# Fitting an antibody to the POLO box domain of PLK-2

The site on the POLO box domain of the Caenorhabditis elegans kinase PLK-2 posed a mixed chemical problem. Greasy side chains lay among charged and polar ones across helix, strand and loop, so an antibody Fv had to cover hydrophobic surface while offering partners to polar groups that would lose their water. All complexes here were modelled, and all binding outcomes were predicted from them rather than measured.

Target sequence: TLRVWFRTKSAIVLHLSNGTVQINFFNDHIKMVLCPLMQAVTFIDENKRMFTYKFSHLAENGCPEKFLHRIQYAKCMIQRLVE

Starting antibody: VH: QLQLQESGPGLVKPSETLTLTCTVSGGSINNGRSLWVWIRQPPGKGLEWIGHILPYDPPDYNPSLKSRVTVSVDTSKNQFSLKLNSVAATDTALYYCARGHGRRRIASLDIWGQGTLVTVSS VL: QSALTQPASVSGSPGQSITISCTGTSSDVERLDYVSWYQQHPGKAPELMIYKVSKRPSGVSDRFSGSKSGNTASLTISGLQAEDEADYYCSSGLLDRPIVFGGGTKLTVL

The predicted pose of the binder on its target:
């Protein structure tokens, strides 16, 4: 269930009770789901295609350019959720 | 300890462009809890928000200035900047950079630069 | 964007308490849940005194307190001292909304 949320110019950031963070970007309808239990992020693009990457894979191999800005954004926004 | 310092010209001619830079020291500008803000204060008058920027998010601007203002971040230099086009005498003011800090939606201006006076005069 | 209305000036004697008001328009009551107060001495940058209505940053005297009722926020300064003579601004802003300042209040300590 939803624990907290906030908006920015670009997106709405949702923090769920199971630790999942979802980011819905307004302009292009891309969604990110960061799952700490799975240690993975899933991107859902404008065509509803899903791309899942383990955090370890991103750390070792980098992020596809299409999603790089989203990862950087998410890292910053997560800082606003935790203390 | 995090500190902010404004830099730029003190005198700008009418119709020209004012560019100011704020250097962030003692901490990273690329901090999700920090909103980087420009504020001005005409002589003897109150505080006016110009614009602000959150890392990796587009800037937001005072509607009265929006057509003339650009705020940007240079993470490699740990700086953020203000560009104000087509200045007039009414743009003469003390210009401050500031940090809005907080969690979630919250941003309170907990750290301010010293301020730099910009005079628009021919 | 919303205006925040403050009295132009207030005064008090040393040792007294004074209150500075900050009234928002009815159209944006949410903004006052995030009001901040700033003190500005002549020739100096503003300093954050109160945030989120009533919270004090570390280092700010407990003589400064904040409250809110309806669409009016208040800054109260107890035990007035000469050094409290300054301009005071209320402000509200959210990450996704414009930052708004009140017009400022000049506090004179008699």
């Amino acid at each position: 269930t939803l624990r907290v949320w906030f908006r920015t110019k670009s997106a709405i950031v949702l923090h769920l009770s199971n630790g999942t963070v979802q980011i819905n970007f307004f302009n292009d309808h891309i969604k990110m789901v960061l799952c700490p239990l799975m240690q993975a992020v899933t991107f859902i693009d404008e065509n509803k295609r899903m791309f899942t990457y383990k955090f370890s894979h991103l750390a070792e191999n980098g992020c596809p350019e299409k999603f790089l800005h989203r990862i950087q954004y998410a890292k910053c926004m997560i800082q606003r959720l935790v203390e | 300890q995090l500190q902010l310092q404004e830099s730029g010209p003190g005198l700008v001619k009418p119709s020209e462009t004012l560019t100011l830079t704020c250097t962030v020291s003692g901490g990273s500008i690329n901090n999700g809890r920090s909103l980087w803000v420009w504020i001005r204060q005409p002589p003897g008058k109150g505080l006016e928000w110009i614009g602000h920027i959150l890392p990796y998010d587009p800037p937001d601007y005072n509607p009265s200035l929006k057509s003339r203002v650009t705020v940007s971040v240079d993470t490699s230099k740990n700086q953020f900047s203000l560009k104000l086009n087509s200045v007039a005498a009414t743009d003469t003011a003390l210009y401050y950079c500031a940090r809005g800090h907080g969690r979630r939606r919250i941003a309170s201006l907990d750290i301010w630069g010293q301020g730099t006076l910009v005079t628009v005069s021919s | 964007q919303s205006a925040l209305t403050q009295p132009a000036s207030v005064s008090g004697s040393p040792g007294q308490s004074i209150t500075i008001s900050c009234t928002g328009t009815s159209s944006d009551v949410e903004r006052l849940d995030y009001v901040s107060w700033y003190q500005q001495h002549p020739g100096k940058a503003p300093e954050l005194m109160i945030y989120k209505v009533s919270k004090r940053p570390s280092g700010v005297s407990d003589r400064f307190s904040g409250s809110k009722s309806g669409n009016t926020a208040s800054l109260t300064i107890s035990g007035l001292q000469a050094e409290d003579e300054a301009d005071y601004y209320c402000s509200s802003g959210l990450l996704d909304r414009p930052i708004v300042f009140g017009g400022g209040t000049k506090l004179t300590v008699l």

Numbering is sequential along each chain, and antibody residues are marked VH or VL. Each round was compared with the parent sequence, the best design up to that point.

Round 1. For VH G102L + R103L, predicted affinity went sharply down. In the parent's CDR-H3, the VH G102 backbone hydrogen-bonded to target R80, and VH R103 formed a salt bridge with target E83. The leucines added bulk and removed a charge, but the mutant could not be placed reliably, leaving its contacts unknown.

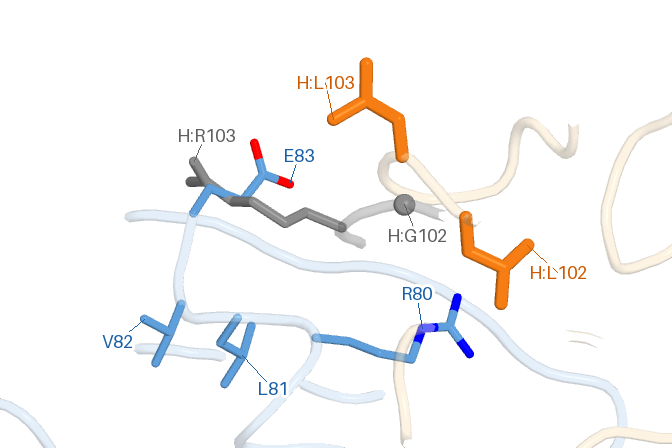
VH G102L + R103L near target R80 and E83, with old side chains gray, new ones orange and target residues blue. Dashes in these pictures mark polar contacts in a single prediction; the description keeps to bonds found in a majority of the models.

Round 2. In the computational screen, VH G32S + R104S was predicted to weaken binding greatly. VH S32, in CDR-H1, added hydrogen bonds to target C76 and Q79. VH S104 still met target F6 and R80 but no longer reached V4, and VH Y56 lost its backbone bond to target H69. New hydrogen bonds did not guarantee a gain, though neither mutation could be blamed alone.

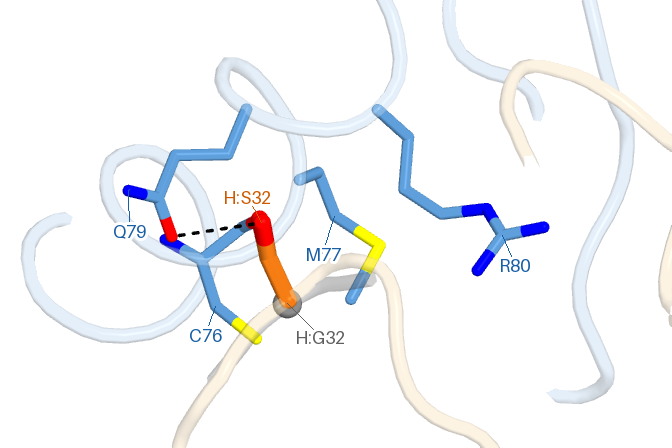
VH G32S beside target C76, Q79 and R80.

Round 3. Think of VH R33H + I106W as roughly neutral for predicted binding. VH H33 kept the arginine's bond to the backbone of target Q79 but lost the one to V82. VH position 106 still bonded to target R80 through its backbone, which may explain why tryptophan was tolerated. The parent sequence stayed.

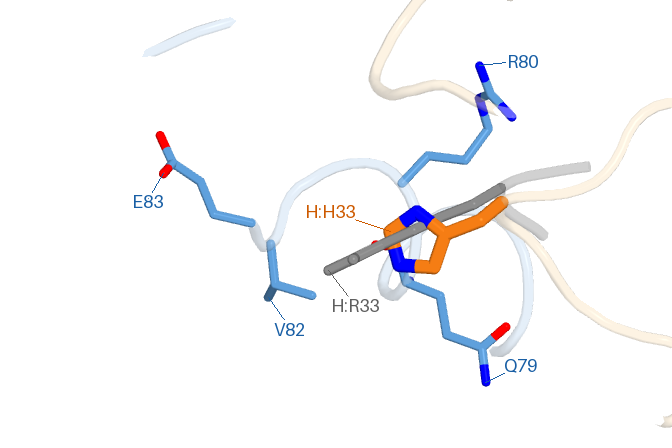
VH R33H beside target Q79, R80 and V82.

Round 4. For VH P58T + H101R, predicted affinity went up, and both mutations were carried forward. In CDR-H2, VH T58 rested against target K9 as proline had, while VH position 101 made no steady target contact before or after. VH P55 gained contact with target C76, and VL L95 lost target F6. The loops may have settled differently, but the contacts offered no clear explanation.

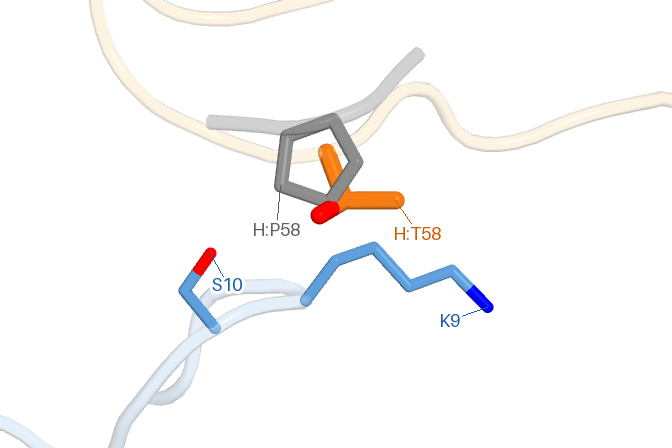
VH P58T beside target K9 and S10.

Round 5. The screen predicted that VL L95E would weaken binding severely. This CDR-L3 leucine had only grazed target R7 and R80, whereas glutamate formed a salt bridge with R80. However, VH L54, Y56 and R104 lost contact with target M77, C76 and F6, respectively. The new charge pair apparently came at the expense of packing elsewhere.

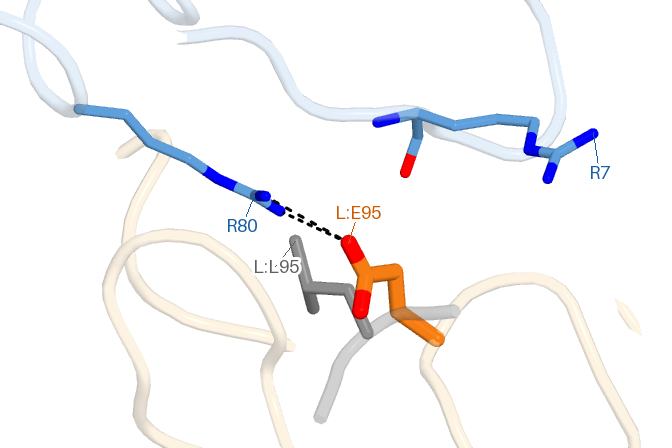
VL L95E near target R7 and R80.

Round 6. Think of the reversion VH T58P as a downgrade to predicted binding. Proline only brushed target K9 and S10, VH D57 lost its bond to the target K9 backbone, and VH L54 and P55 lost packing. Because VH R101 remained, this showed that threonine itself was preferred, perhaps because proline's ring constrained the loop.

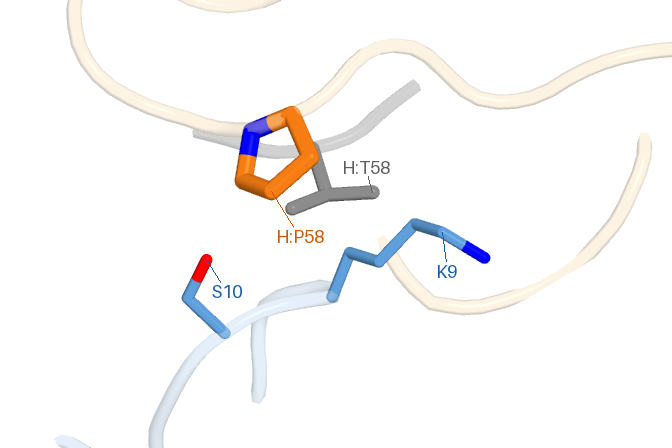
VH T58P beside target K9 and S10.

Round 7. With VH R104L + I106S, predicted affinity rose, and the pair joined the parent sequence. Where arginine had lain against target V4 and F6, VH L104 met F6 and L81, a plausible hydrophobic match. Both mutated positions kept their backbone bonds to target R80, and VH R103 gained a bond to the target V82 backbone. The credit could not be divided between the mutations.

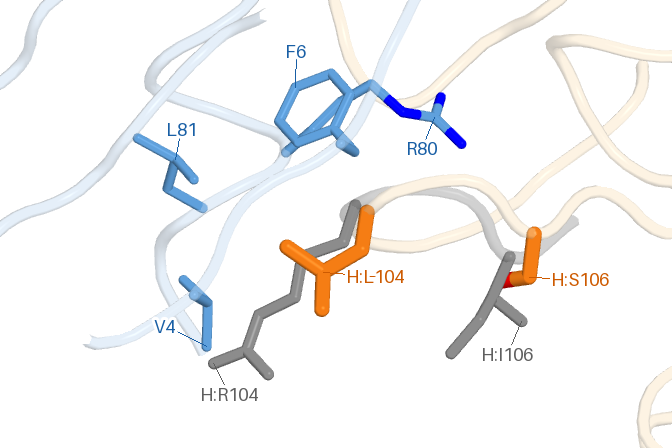
VH R104L + I106S with target V4, F6, R80 and L81.

Round 8. In the screen, VH L104W was predicted to weaken binding. Tryptophan kept leucine's contacts with target F6, R80 and L81 and also reached V4. Yet VH R103 lost its bond to the target L81 backbone, and VH P55 left target C76, suggesting that the large ring shifted the surrounding interface.

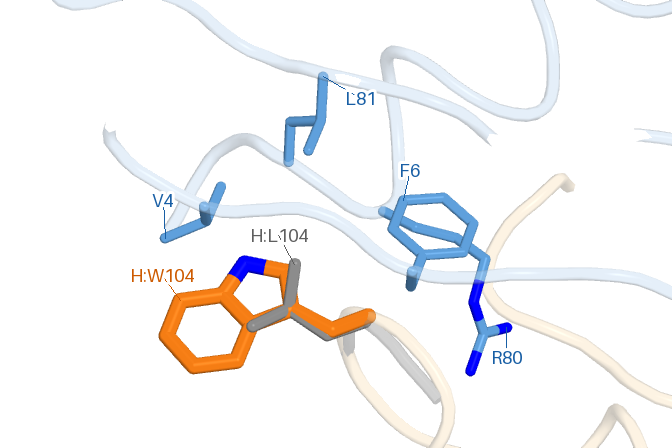
VH L104W among target V4, F6, R80 and L81.

Round 9. Think of VH T58I as a slight upgrade to predicted binding. Isoleucine kept the contact with target K9 and added a hydrogen bond from its own backbone to target S10. Its branched hydrocarbon may have suited the nonpolar stem of the lysine while positioning the loop a little better. The mutation was carried forward.

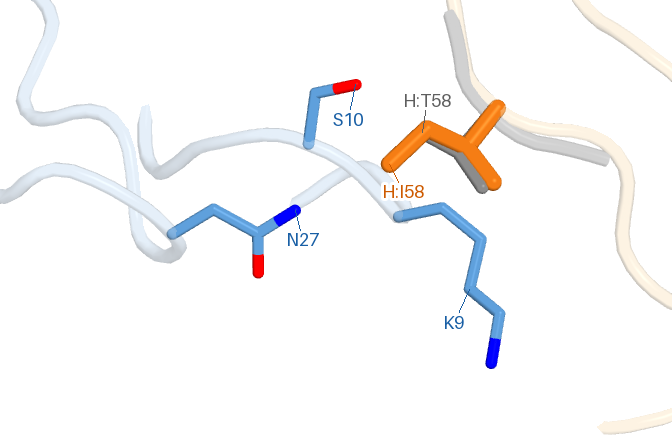
VH T58I near target K9, S10 and N27.

Round 10. For VH R103Y + L104Q, predicted affinity was about flat. VH Y103 lay along target L81, V82 and E83, replacing arginine's bonds to the target backbone with packing. VH Q104 traded target L81 for V4 while retaining F6 and the backbone bonds to R80. Gains and losses seemed to balance, and the parent sequence was kept.

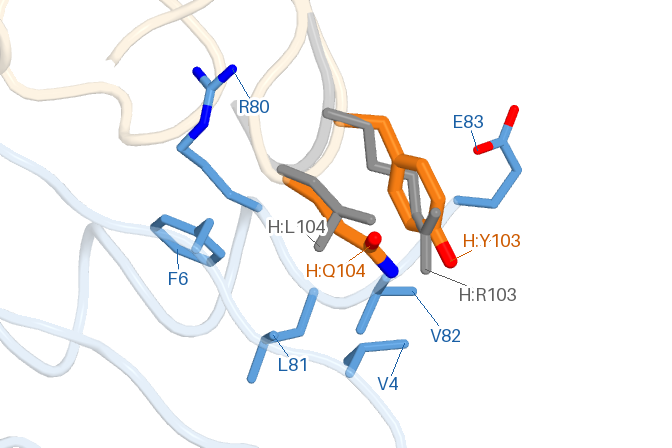
VH R103Y + L104Q with target V4, F6 and R80 through E83.

Round 11. The screen predicted weaker binding for VH L35S + I58T. VH position 35 had no steady target contact with either residue. VH T58 hydrogen-bonded to target K9 but gave up isoleucine's packing and its bond to S10, while VH D57 lost its hold on target K9. That agreed with round 9, although VH S35 may also have altered the antibody internally.

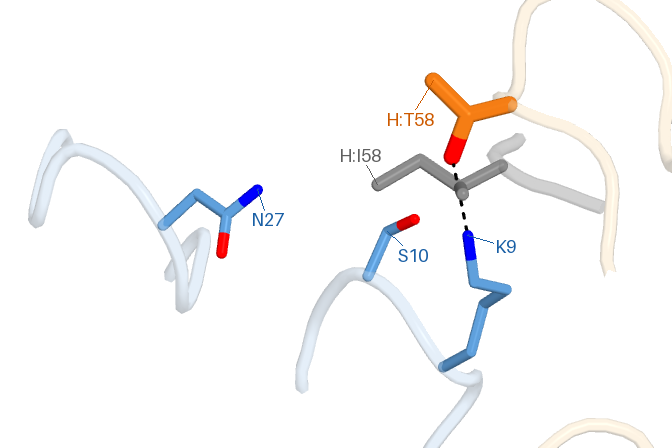
VH I58T near target K9, S10 and N27.

Round 12. Think of VH G102N + L104V as a large downgrade to predicted binding. VH N102 kept glycine's backbone bond to target R80, but the shorter VH V104 lost target L81 and the backbone-to-backbone bond with R80. VH L54 and P55 also lost contact with the target helix. Either added bulk or valine's branching near the backbone could have distorted CDR-H3.

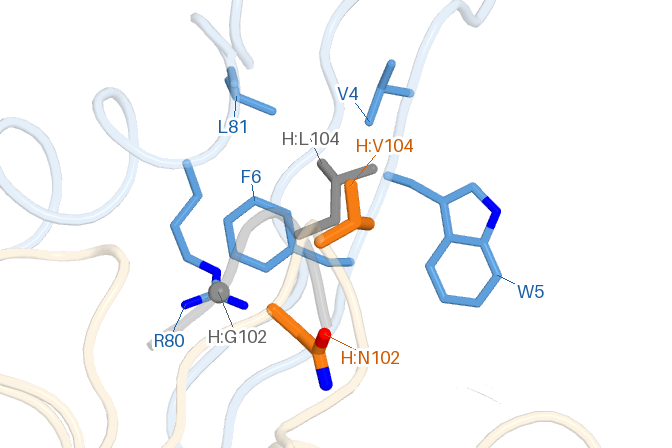
VH G102N + L104V with target V4, F6, R80 and L81.

Round 13. With VL D96W, predicted affinity fell steeply. The aspartate had made only glancing contact with target R7, and the mutant gave no trustworthy bound arrangement. Contacts therefore did not explain the drop, though a small acid may have suited this basic neighborhood better than a bulky ring.

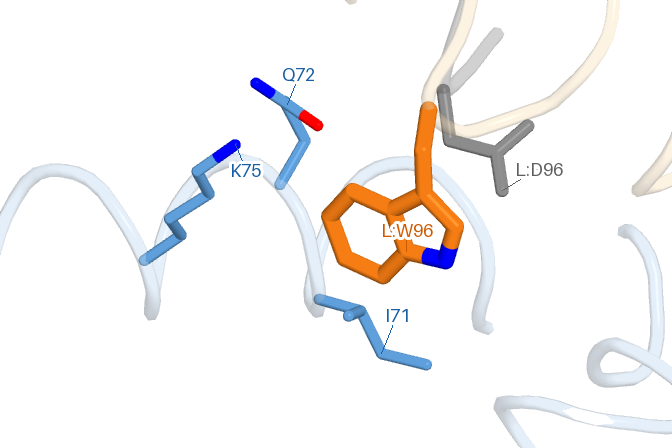
VL D96W, with the parent overlaid on the new model and target I71, Q72 and K75 drawn.

Round 14. In the screen, VH D57H + I58T was predicted to weaken binding greatly. VH D57 had hydrogen-bonded to target T8, K9 and S10. Histidine still lay against target K9 and Y73 but bonded only to S10, and VH T58 made no lasting contact. Since threonine alone had been only slightly behind isoleucine, losing the compact carboxylate probably mattered more.

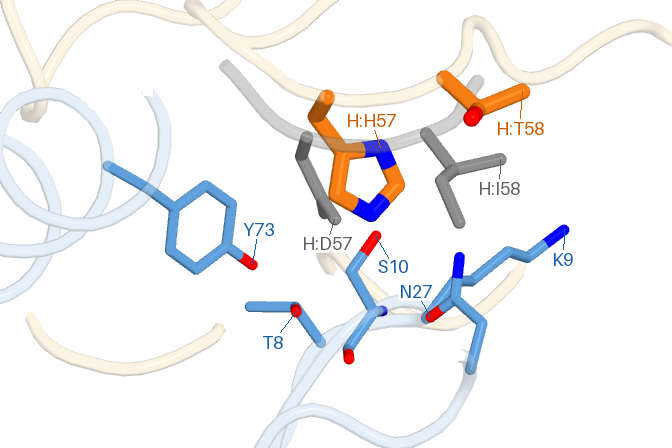
VH D57H + I58T beside target T8, K9, S10 and Y73.

Round 15. Think of VH R33I + Y56F as a major downgrade to predicted binding. VH R33 had bonded to the backbone of target Q79 and V82, while VH Y56 nestled among target H69, Q72, Y73 and C76. Both mutations removed polar groups, but the new complex was too uncertain to show which loss mattered.

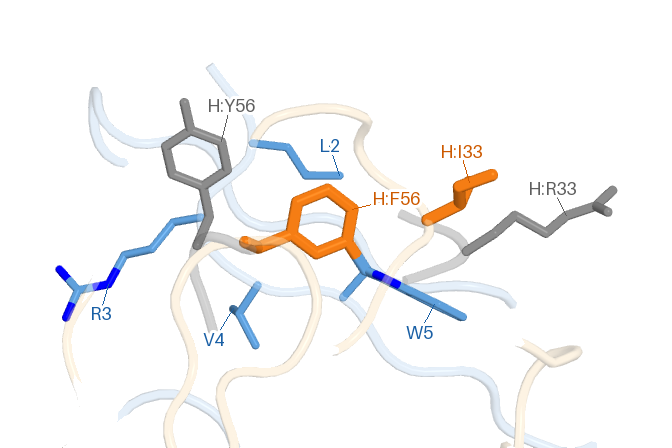
VH R33I + Y56F, with the parent overlaid on the new model and target L2, R3, V4 and W5 drawn.

Round 16. For VH G102Y, predicted affinity dropped sharply. Tyrosine bonded to the target R7 backbone and leaned on R80, but glycine's backbone bond to that arginine disappeared, as did the bonds from VH G32 to target Q79 and R80. This single mutation suggested there was little room for a side chain here, consistent with rounds 1 and 12.

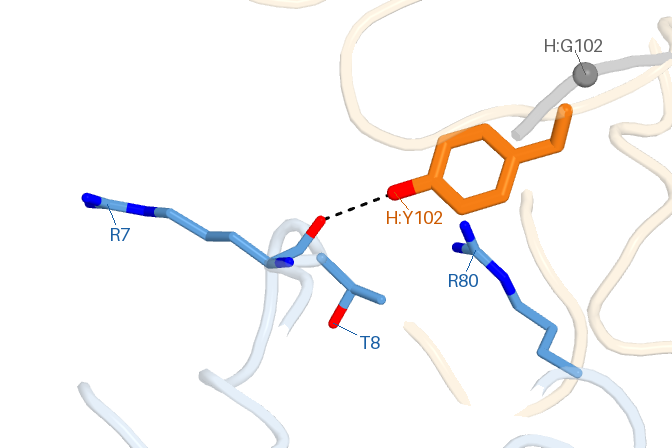
VH G102Y near target R7, T8 and R80, with the parent overlaid on the new model.

Round 17. The screen predicted that VH R33S would leave binding essentially unchanged. Serine gave up arginine's bonds to the backbone of target Q79 and V82 and only skimmed the surface, while VH R103 switched a bond from the backbone of target V82 to that of E83. The VH R33 side chain appeared less important than its contacts implied. The parent sequence stayed.

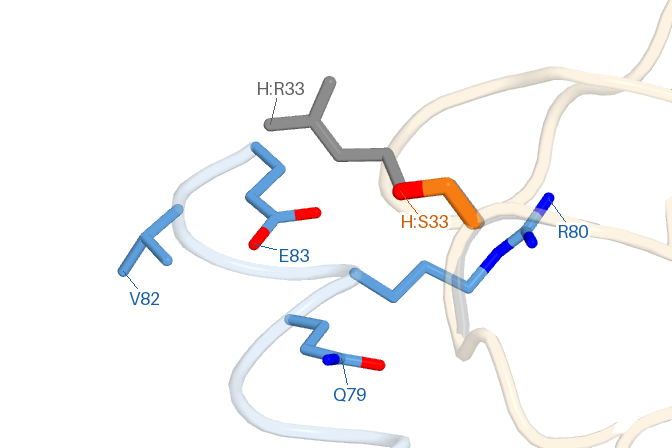
VH R33S near target Q79, R80, V82 and E83.

The best design came from round 9 and carried VH P58I + H101R + R104L + I106S. Its interface was modelled with confidence, and it was predicted to bind far better than the starting antibody.

Final antibody: VH: QLQLQESGPGLVKPSETLTLTCTVSGGSINNGRSLWVWIRQPPGKGLEWIGHILPYDIPDYNPSLKSRVTVSVDTSKNQFSLKLNSVAATDTALYYCARGRGRLRSASLDIWGQGTLVTVSS VL: QSALTQPASVSGSPGQSITISCTGTSSDVERLDYVSWYQQHPGKAPELMIYKVSKRPSGVSDRFSGSKSGNTASLTISGLQAEDEADYYCSSGLLDRPIVFGGGTKLTVL

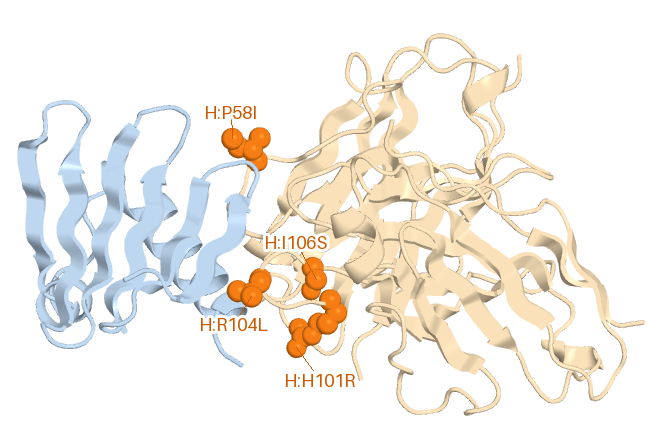
The final complex, with the target pale blue, the antibody pale orange and side chains that differ from the start shown as orange spheres.

The predictions favored a binder that surrounded target R80 with backbone hydrogen bonds, from VH positions 32, 102, 104 and 106. Glycine was preferred at VH 102, where every design with a replacement fared far worse. At VH 104, leucine covered target F6 and L81 and did better than tryptophan, although glutamine was tolerated alongside VH Y103. VH 33 and 106 appeared more permissive, and the separate contributions of VH R101 and S106 remained unknown.

In CDR-H2, the predictions favored aspartate at VH 57 bonding to target T8, K9 and S10, and isoleucine over threonine over proline at VH 58. Around them, VH L54, P55 and Y56 covered the target helix and VH D60 paired with target K9, though none was tested alone. The models argued against glutamate at VL 95, tryptophan at VL 96 and, more broadly, winning a local contact at the cost of the backbone bonds and packing around it.